Target, an ABC transporter ATP-binding protein from Eubacteriales: MLSARNISFSYGNQPVLQNLSFSLEKGERLLLLGPSGQGKTTFLRLLCGLLEPQTGTIQRPSRLGVVFQEDRLLPTLTLEENLCLVSRTPALARQIGEELGLAEYFSHRPAALSGGQRRRGALGRALAFPCDALLMDEPFQGLDEESRKKAAQCILEHQEGRALLVISHEPKDAELLKARSITLESLMT

Starting minibinder: QDFESLVMRIPVMLQFLYEKDSDVEKELDKIEEKLEKIAKKRGSKKDFTKELKELLDELDEIDKKIR

Predicted complex (target, then binder):
């Protein structure tokens, strides 16, 4: 279970979240929908502990798989080494990479990959991580419709009863992920 | 905390701190290099838990310094 109870957060004098409550149960799939700049990434940073709420509390499971919009693959490791890095089952991590269309790039280092390939690499690494919840920031950004469908299918096949929260500005992503949509404003009082 | 959790956390913190303050970029580069050396030795039987926790502590100190 991942939850926030009455959390608030400001950058200096700029309020971002006010009295926000949220919960996400095992097996749930939520899409946090809204335009850029409304605090969705800040909310994700709070949920994963990169930021601390000024008031309120957050409950987290022991292990979170987190994918932010800018991907941090280890630059001197190959894509395959990055995919397998946090997996207890390297064969599964390679299978996920193949499903994401990355197999021909396994021997490449991140500098030789496109931004979309790096994003899918970070996505695959998170899916292969033995975590209790998956949190993803714009995982489909920059993908064409066919690639979006393939990535969403991969997420669904490998979610395996874990909780899933996806940040997106595209309403159609809820259908792809078989997720219900929420907005930040709907969580604040 | 196990190897996978520690190694998963460090890239997340690195990306967050790289975006937050460019004045610490060289310090972050050194931490990333240390993580990469550990990752390349994953197949060995050596336990890297202490070294990984030290890297996370270094990242936490950098974060506090630039807050």
């Amino acid at each position: 279970m991942l939850s926030a109870r009455n959390i608030s957060f400001s950058y200096g004098n700029q309020p971002v979240l006010q009295n926000l409550s949220f919960s996400l149960e095992k097996g749930e799939r939520l899409l946090l929908l809204g335009p850029s700049g409304q605090g969705k990434t800040t909310f994700l940073r709070l949920l994963c502990g990169l930021l601390e709420p000024q008031t309120g509390t957050i409950q987290r499971p022991s292990r979170l798989g987190v994918v932010f919009q800018e991907d941090r693959l280890l630059p001197t490791l190959t894509l395959e080494e990055n995919l397998c890095l946090v997996s207890r089952t390297p064969a599964l991590a390679r299978q996920i990479g193949e499903e994401l269309g990355l197999a021909e790039y396994f021997s490449h280092r991140p500098a030789a990959l496109s931004g979309g390939q790096r994003r899918r690499g970070a996505l695959g690494r998170a899916l292969a991580f033995p975590c209790d919840a998956l949190l993803m920031d714009e995982p489909f950004q920059g993908l064409d419709e066919e690639s979006r469908k393939k990535a969403a299918q991969c997420i669904l096949e490998h979610q395996e009863g874990r909780a899933l929260l996806v940040i997106s500005h595209e309403p159609k992503d809820a259908e792809l992920l078989k997720a219900r949509s929420i907005t930040l404003e709907s969580l604040m009082t | 905390q196990d190897f996978e959790s520690l190694v998963m956390r460090i890239p997340v913190m690195l990306q967050f701190l790289y975006e937050k303050d460019s004045d610490v970029e060289k310090e972050l580069d050194k931490i990333e290099e240390k993580l990469e050396k550990i990752a390349k030795k994953r197949g060995s039987k050596k336990d890297f838990t202490k070294e990984l926790k030290e890297l996370l502590d270094e990242l936490d100190e950098i974060d506090k310094k630039i807050r």

All structures and binding outcomes here are computed predictions, not laboratory measurements.

Candidate 1 changes binder leucine 35 to proline and lysine 40 to arginine, both in helix 2. Leu35 rests on target Leu74, while Lys40 hydrogen-bonds to target Thr76 and touches Leu77. What follows is a large predicted impairment of binding. No reliable pose emerges, plausibly because proline disrupts the helix. The starting design remains the reference, the best design so far.

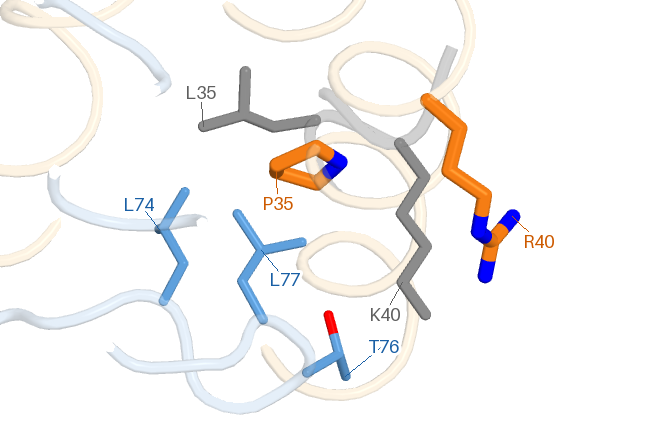
Leucine 35 to proline and lysine 40 to arginine (old side chains gray, new orange), with target Leu74, Thr76 and Leu77 in blue. Each close-up shows one of several predicted models, with close polar atoms joined by dashes; the text follows the consensus of the predictions, so the two can differ.

Candidate 2 changes valine 12 to leucine and glutamate 19 to aspartate in binder helix 1. Val12 touches target Leu50 and Phe68, and Glu19 forms a salt bridge with target Arg45. The predicted binding call is essentially unchanged from the reference, which stays. Leu12 adds target Val66, while the shorter Asp19 hardly reaches Arg45, so gain and loss may cancel.

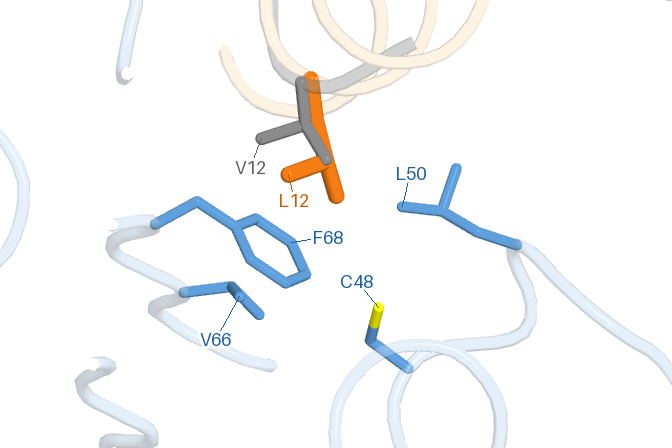
Valine 12 to leucine, with target Leu50, Val66 and Phe68.

Candidate 3 changes glutamine 15 to asparagine and phenylalanine 16 to tyrosine in helix 1. Gln15 touches target Glu70, and Phe16 covers target Arg45, Leu50 and Leu51. Benchmarked against the reference, it ranks about equally for predicted binding and is set aside. Asn15 shifts to target Asp71, and Tyr16 keeps Arg45 and Leu50, suggesting that either aromatic ring fits.

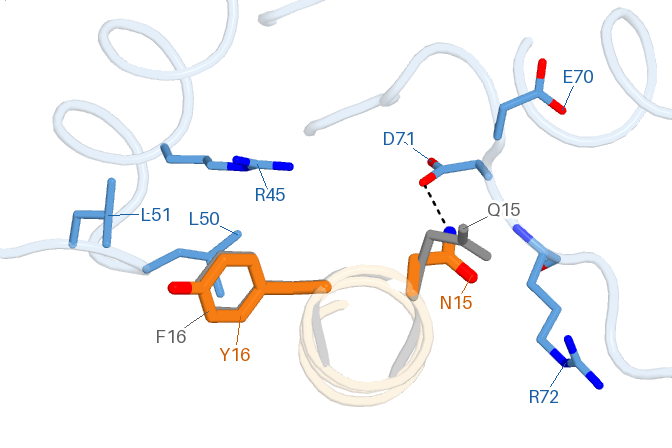
Glutamine 15 to asparagine and phenylalanine 16 to tyrosine, with target Arg45, Leu50, Glu70 and Asp71.

Candidate 4 changes glutamate 4 to isoleucine and serine 5 to lysine, early in helix 1. Glu4 pairs with target Arg88 and lies against Val86 and Phe129, while Ser5 grazes target Arg63 and Phe129. Given these replacements, the binder is expected to bind far worse. Its placement is uncertain; removing an acid and adding a base near target arginines may create repulsion.

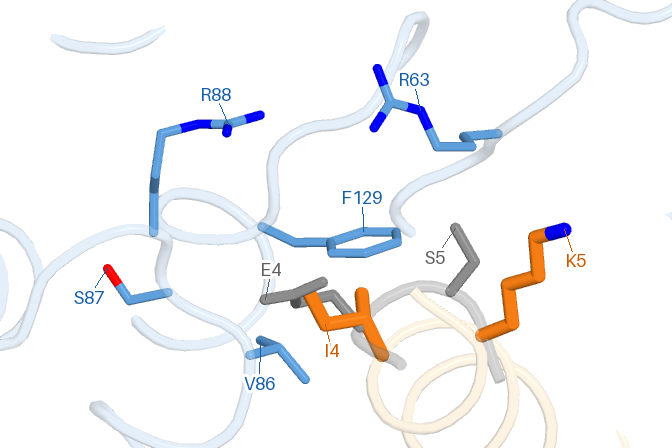
Glutamate 4 to isoleucine and serine 5 to lysine, with target Arg63, Arg88 and Phe129.

Candidate 5 changes valine 12 to phenylalanine and leucine 14 to arginine. Val12 sits on target Leu50 and Phe68, and Leu14 skims target Arg72. Severe impairment of predicted binding follows. Phe12 adds target Cys48 and Val66, but binder Arg9 loses its hydrogen bonds to the target backbone. The ring may be too bulky, and Arg14 may repel the nearby Arg72.

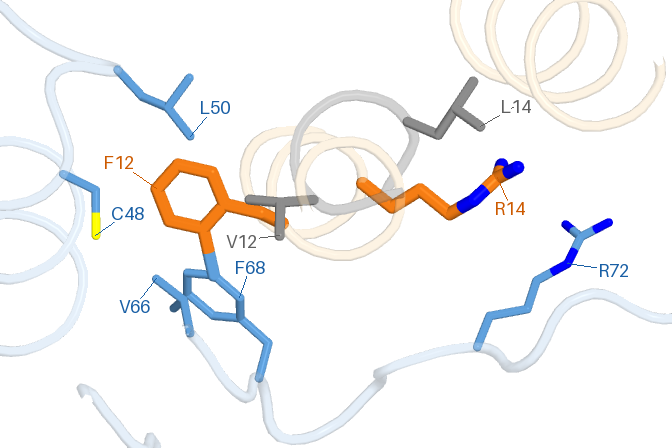
Valine 12 to phenylalanine and leucine 14 to arginine, with target Cys48, Val66 and Arg72.

Candidate 6 changes valine 7 to tyrosine and glutamate 19 to aspartate. Val7, in helix 1, contacts target Leu85 and Val86, and Glu19 pairs with target Arg45. The computed call is binding much weaker than the reference. Tyr7 keeps only Leu85, the salt bridge disappears, and binder Arg9 and Arg42 lose hydrogen bonds. Since candidate 2 tolerates Asp19, tyrosine's bulk is the likelier cause.

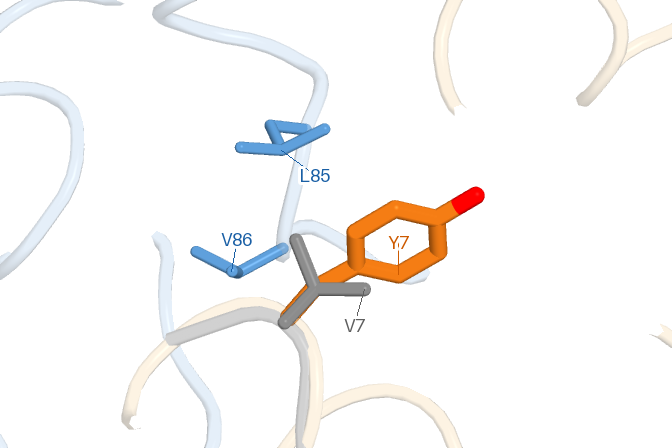
Valine 7 to tyrosine, with target Leu85 and Val86.

Candidate 7 changes valine 7 to serine and valine 12 to isoleucine. Val7 meets target Leu85 and Val86, and Val12 meets target Leu50 and Phe68. Against the reference, it ranks higher for predicted binding, and both replacements carry forward. Ser7 keeps Leu85, Ile12 adds target Val66, and binder Phe3, Glu4 and Ser5 gain contacts. A smaller residue 7 may let the helix settle while isoleucine fills more of the hydrophobic patch.

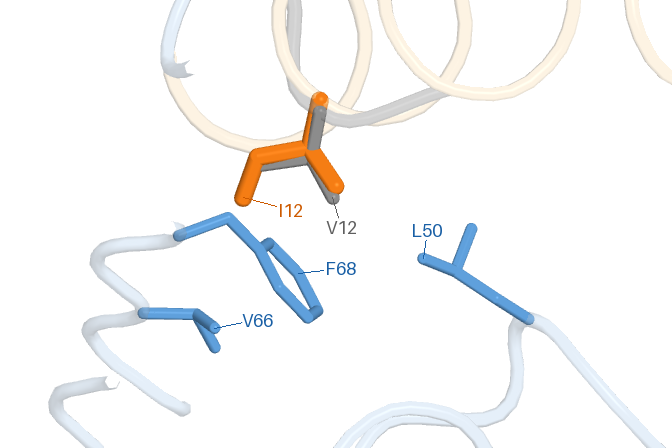
Valine 12 to isoleucine, with target Leu50, Val66 and Phe68.

Candidate 8 changes isoleucine 12 to valine and leucine 14 to isoleucine. Ile12 touches target Leu50, Val66 and Phe68, while Leu14 only brushes target Arg72. With this pair, the binder is expected to bind much as before, and the reference stays. Val12 gives up Val66, and Ile14 remains peripheral. This hints that the Val66 contact is dispensable and Ser7 contributes to the preceding gain.

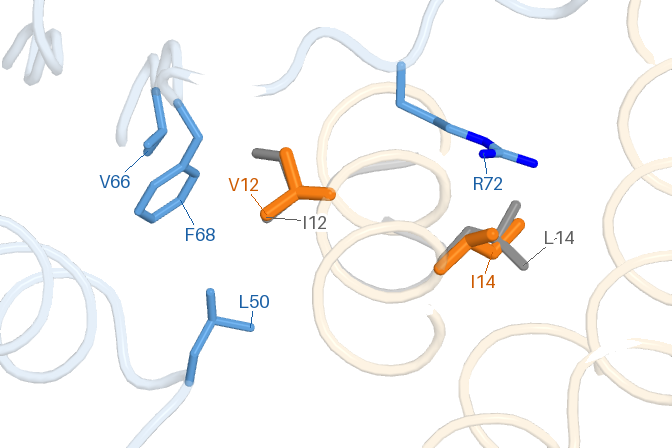
Isoleucine 12 to valine and leucine 14 to isoleucine, with target Val66, Phe68 and Arg72.

Candidate 9 changes glutamate 36 to methionine and arginine 42 to tryptophan in helix 2. Glu36 lies along target Leu74 and Pro75 and hydrogen-bonds to the backbone and side chain of Thr76. Arg42 bonds to the backbone of target Cys84, Leu85 and Ser87. The predicted consequence is heavily impaired binding. No dependable complex appears, probably because neither hydrophobic replacement can reproduce those hydrogen bonds.

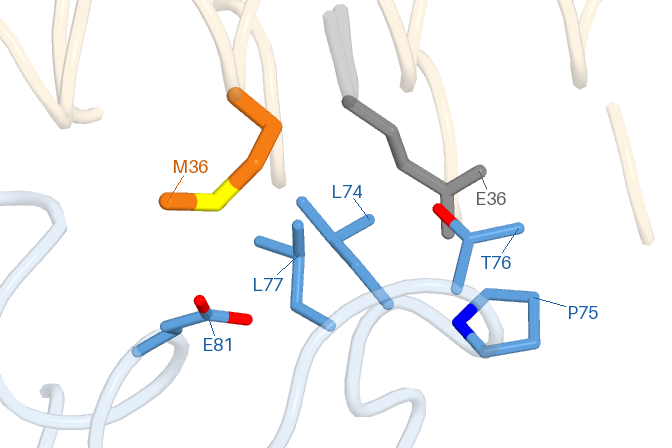
Glutamate 36 to methionine, with target Leu74, Pro75 and Thr76.

Candidate 10 changes glutamate 32 to aspartate and glutamate 36 to tryptophan. Glu32 pairs with target Arg72 and touches Pro75, while Glu36 holds target Thr76. Modelled binding is greatly weakened relative to the reference. The pose is unresolved, but aspartate may fall short and tryptophan may crowd the target loop.

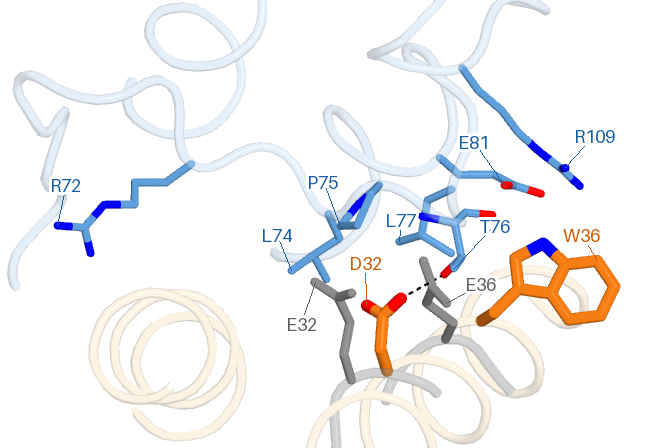
Glutamate 32 to aspartate and glutamate 36 to tryptophan, with target Arg72, Pro75 and Thr76.

Candidate 11 changes phenylalanine 3 to tyrosine and glutamate 36 to leucine. Phe3, in helix 1, leans on target Leu85, and Glu36 bonds to target Thr76. Compared with the reference, it ranks far lower for predicted binding and has no trustworthy placement. Every candidate lacking Glu36 shares this fate, suggesting that its hydrogen bonds matter, although it is never replaced alone.

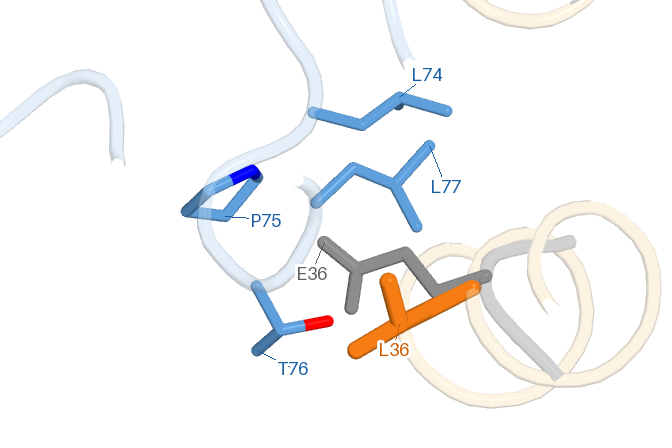
Glutamate 36 to leucine, laid onto the reference pose, with target Leu74, Pro75, Thr76 and Leu77.

Candidate 12 changes glutamate 4 to leucine and lysine 40 to glutamate. Glu4 pairs with target Arg88 and touches Val86, Ser87 and Phe129, while Lys40 bonds to target Thr76. So altered, the binder is expected to bind far worse. New contacts cannot be assigned reliably; disturbing polar anchors on both helices may be responsible.

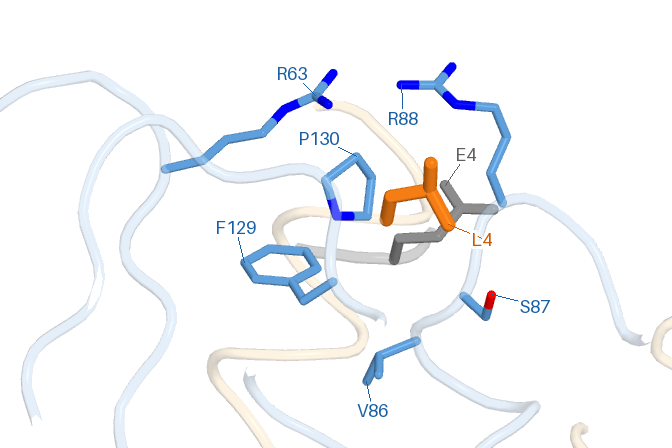
Glutamate 4 to leucine, with target Val86, Arg88 and Phe129.

Candidate 13 changes arginine 9 to glutamine and leucine 14 to glutamine in helix 1. Arg9 hydrogen-bonds to the backbone of target Cys48 and Gly49, and Leu14 grazes target Arg72. What follows is a steep predicted loss of binding. Gln9 finds no lasting partner, Gln14 stays marginal, and binder Phe16 and Lys40 lose contacts. Glutamine probably lacks arginine's reach.

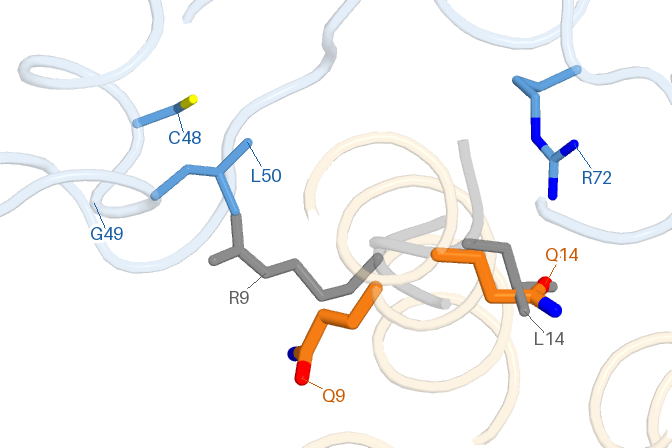
Arginine 9 to glutamine and leucine 14 to glutamine, with target Cys48, Gly49 and Arg72.

Candidate 14 changes glutamate 4 to glutamine and arginine 42 to tyrosine. Glu4 pairs with target Arg88, and Arg42 bonds to the target backbone at Cys84, Leu85 and Ser87. The predicted call is binding far below the reference. Gln4 touches target Val86, Phe129 and Pro130 without a salt bridge, Tyr42 scarcely reaches Cys84, and binder Asp2 also loses Arg88. These polar losses plausibly explain the drop.

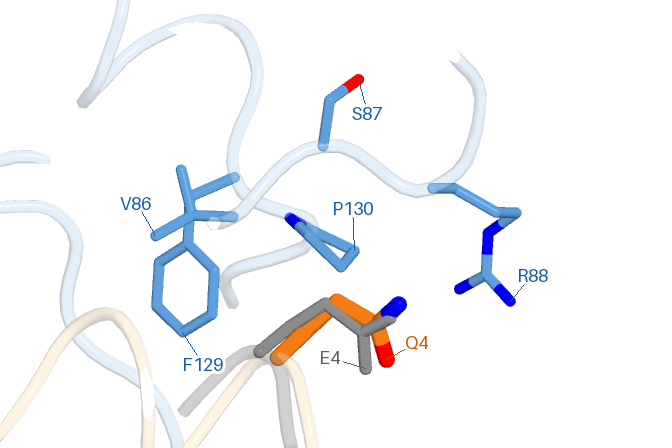
Glutamate 4 to glutamine, with target Val86, Arg88, Phe129 and Pro130.

Candidate 15 changes proline 11 to leucine and glutamine 15 to asparagine in helix 1. Pro11 only skims target Arg72, Leu74 and Arg125, while Gln15 bonds to the backbone of target Glu70 and touches Arg72. Benchmarked against the reference, it ranks higher for predicted binding, and both replacements are kept. Leu11 nestles among target Phe68, Leu74, Leu85 and Arg125. Asn15 touches Phe68 and hydrogen-bonds to Arg72, while binder Glu4 loses its salt bridge. Leucine may fill a hydrophobic hollow and steady the helix, but neither replacement is tested alone.

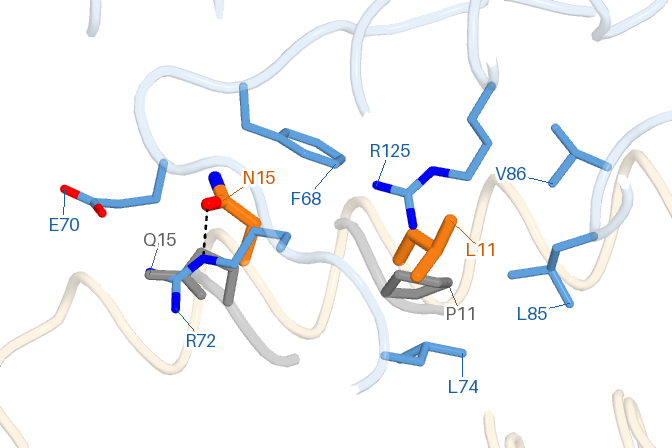
Proline 11 to leucine and glutamine 15 to asparagine, with target Phe68, Arg72, Leu74 and Leu85.

The best design is candidate 15, carrying Ser7, Leu11, Ile12 and Asn15, with predicted binding far better than the start: QDFESLSMRILIMLNFLYEKDSDVEKELDKIEEKLEKIAKKRGSKKDFTKELKELLDELDEIDKKIR

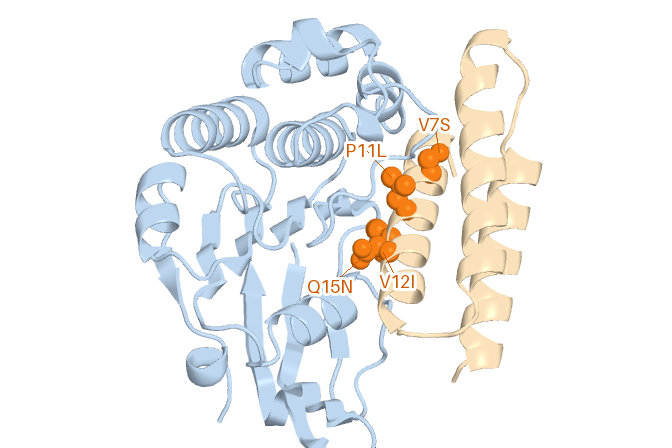
The final complex, target pale blue and binder pale orange, with side chains that differ from the start as orange spheres.

On binder helix 1, the predictions favor medium aliphatic side chains at 11 and 12 around target Phe68, a small residue at 7 and an aromatic ring at 16. Met8 covers target Val86 and Phe129, and Asn15 offers target Arg72 a hydrogen bond. On helix 2, they favor keeping Glu36 and Lys40 for target Thr76, Leu35 for target Leu74, and Arg42 for the target backbone around Leu85. Binder Glu4 and Arg9 also seem worth keeping, although the final model lacks their earlier polar bonds.

Because the replacements come in pairs, individual cautions are inferences. The predictions disfavor aromatic bulk at 7 or 12, proline within the helices, added positive charge beside target arginines, and hydrophobic residues in place of the polar anchors.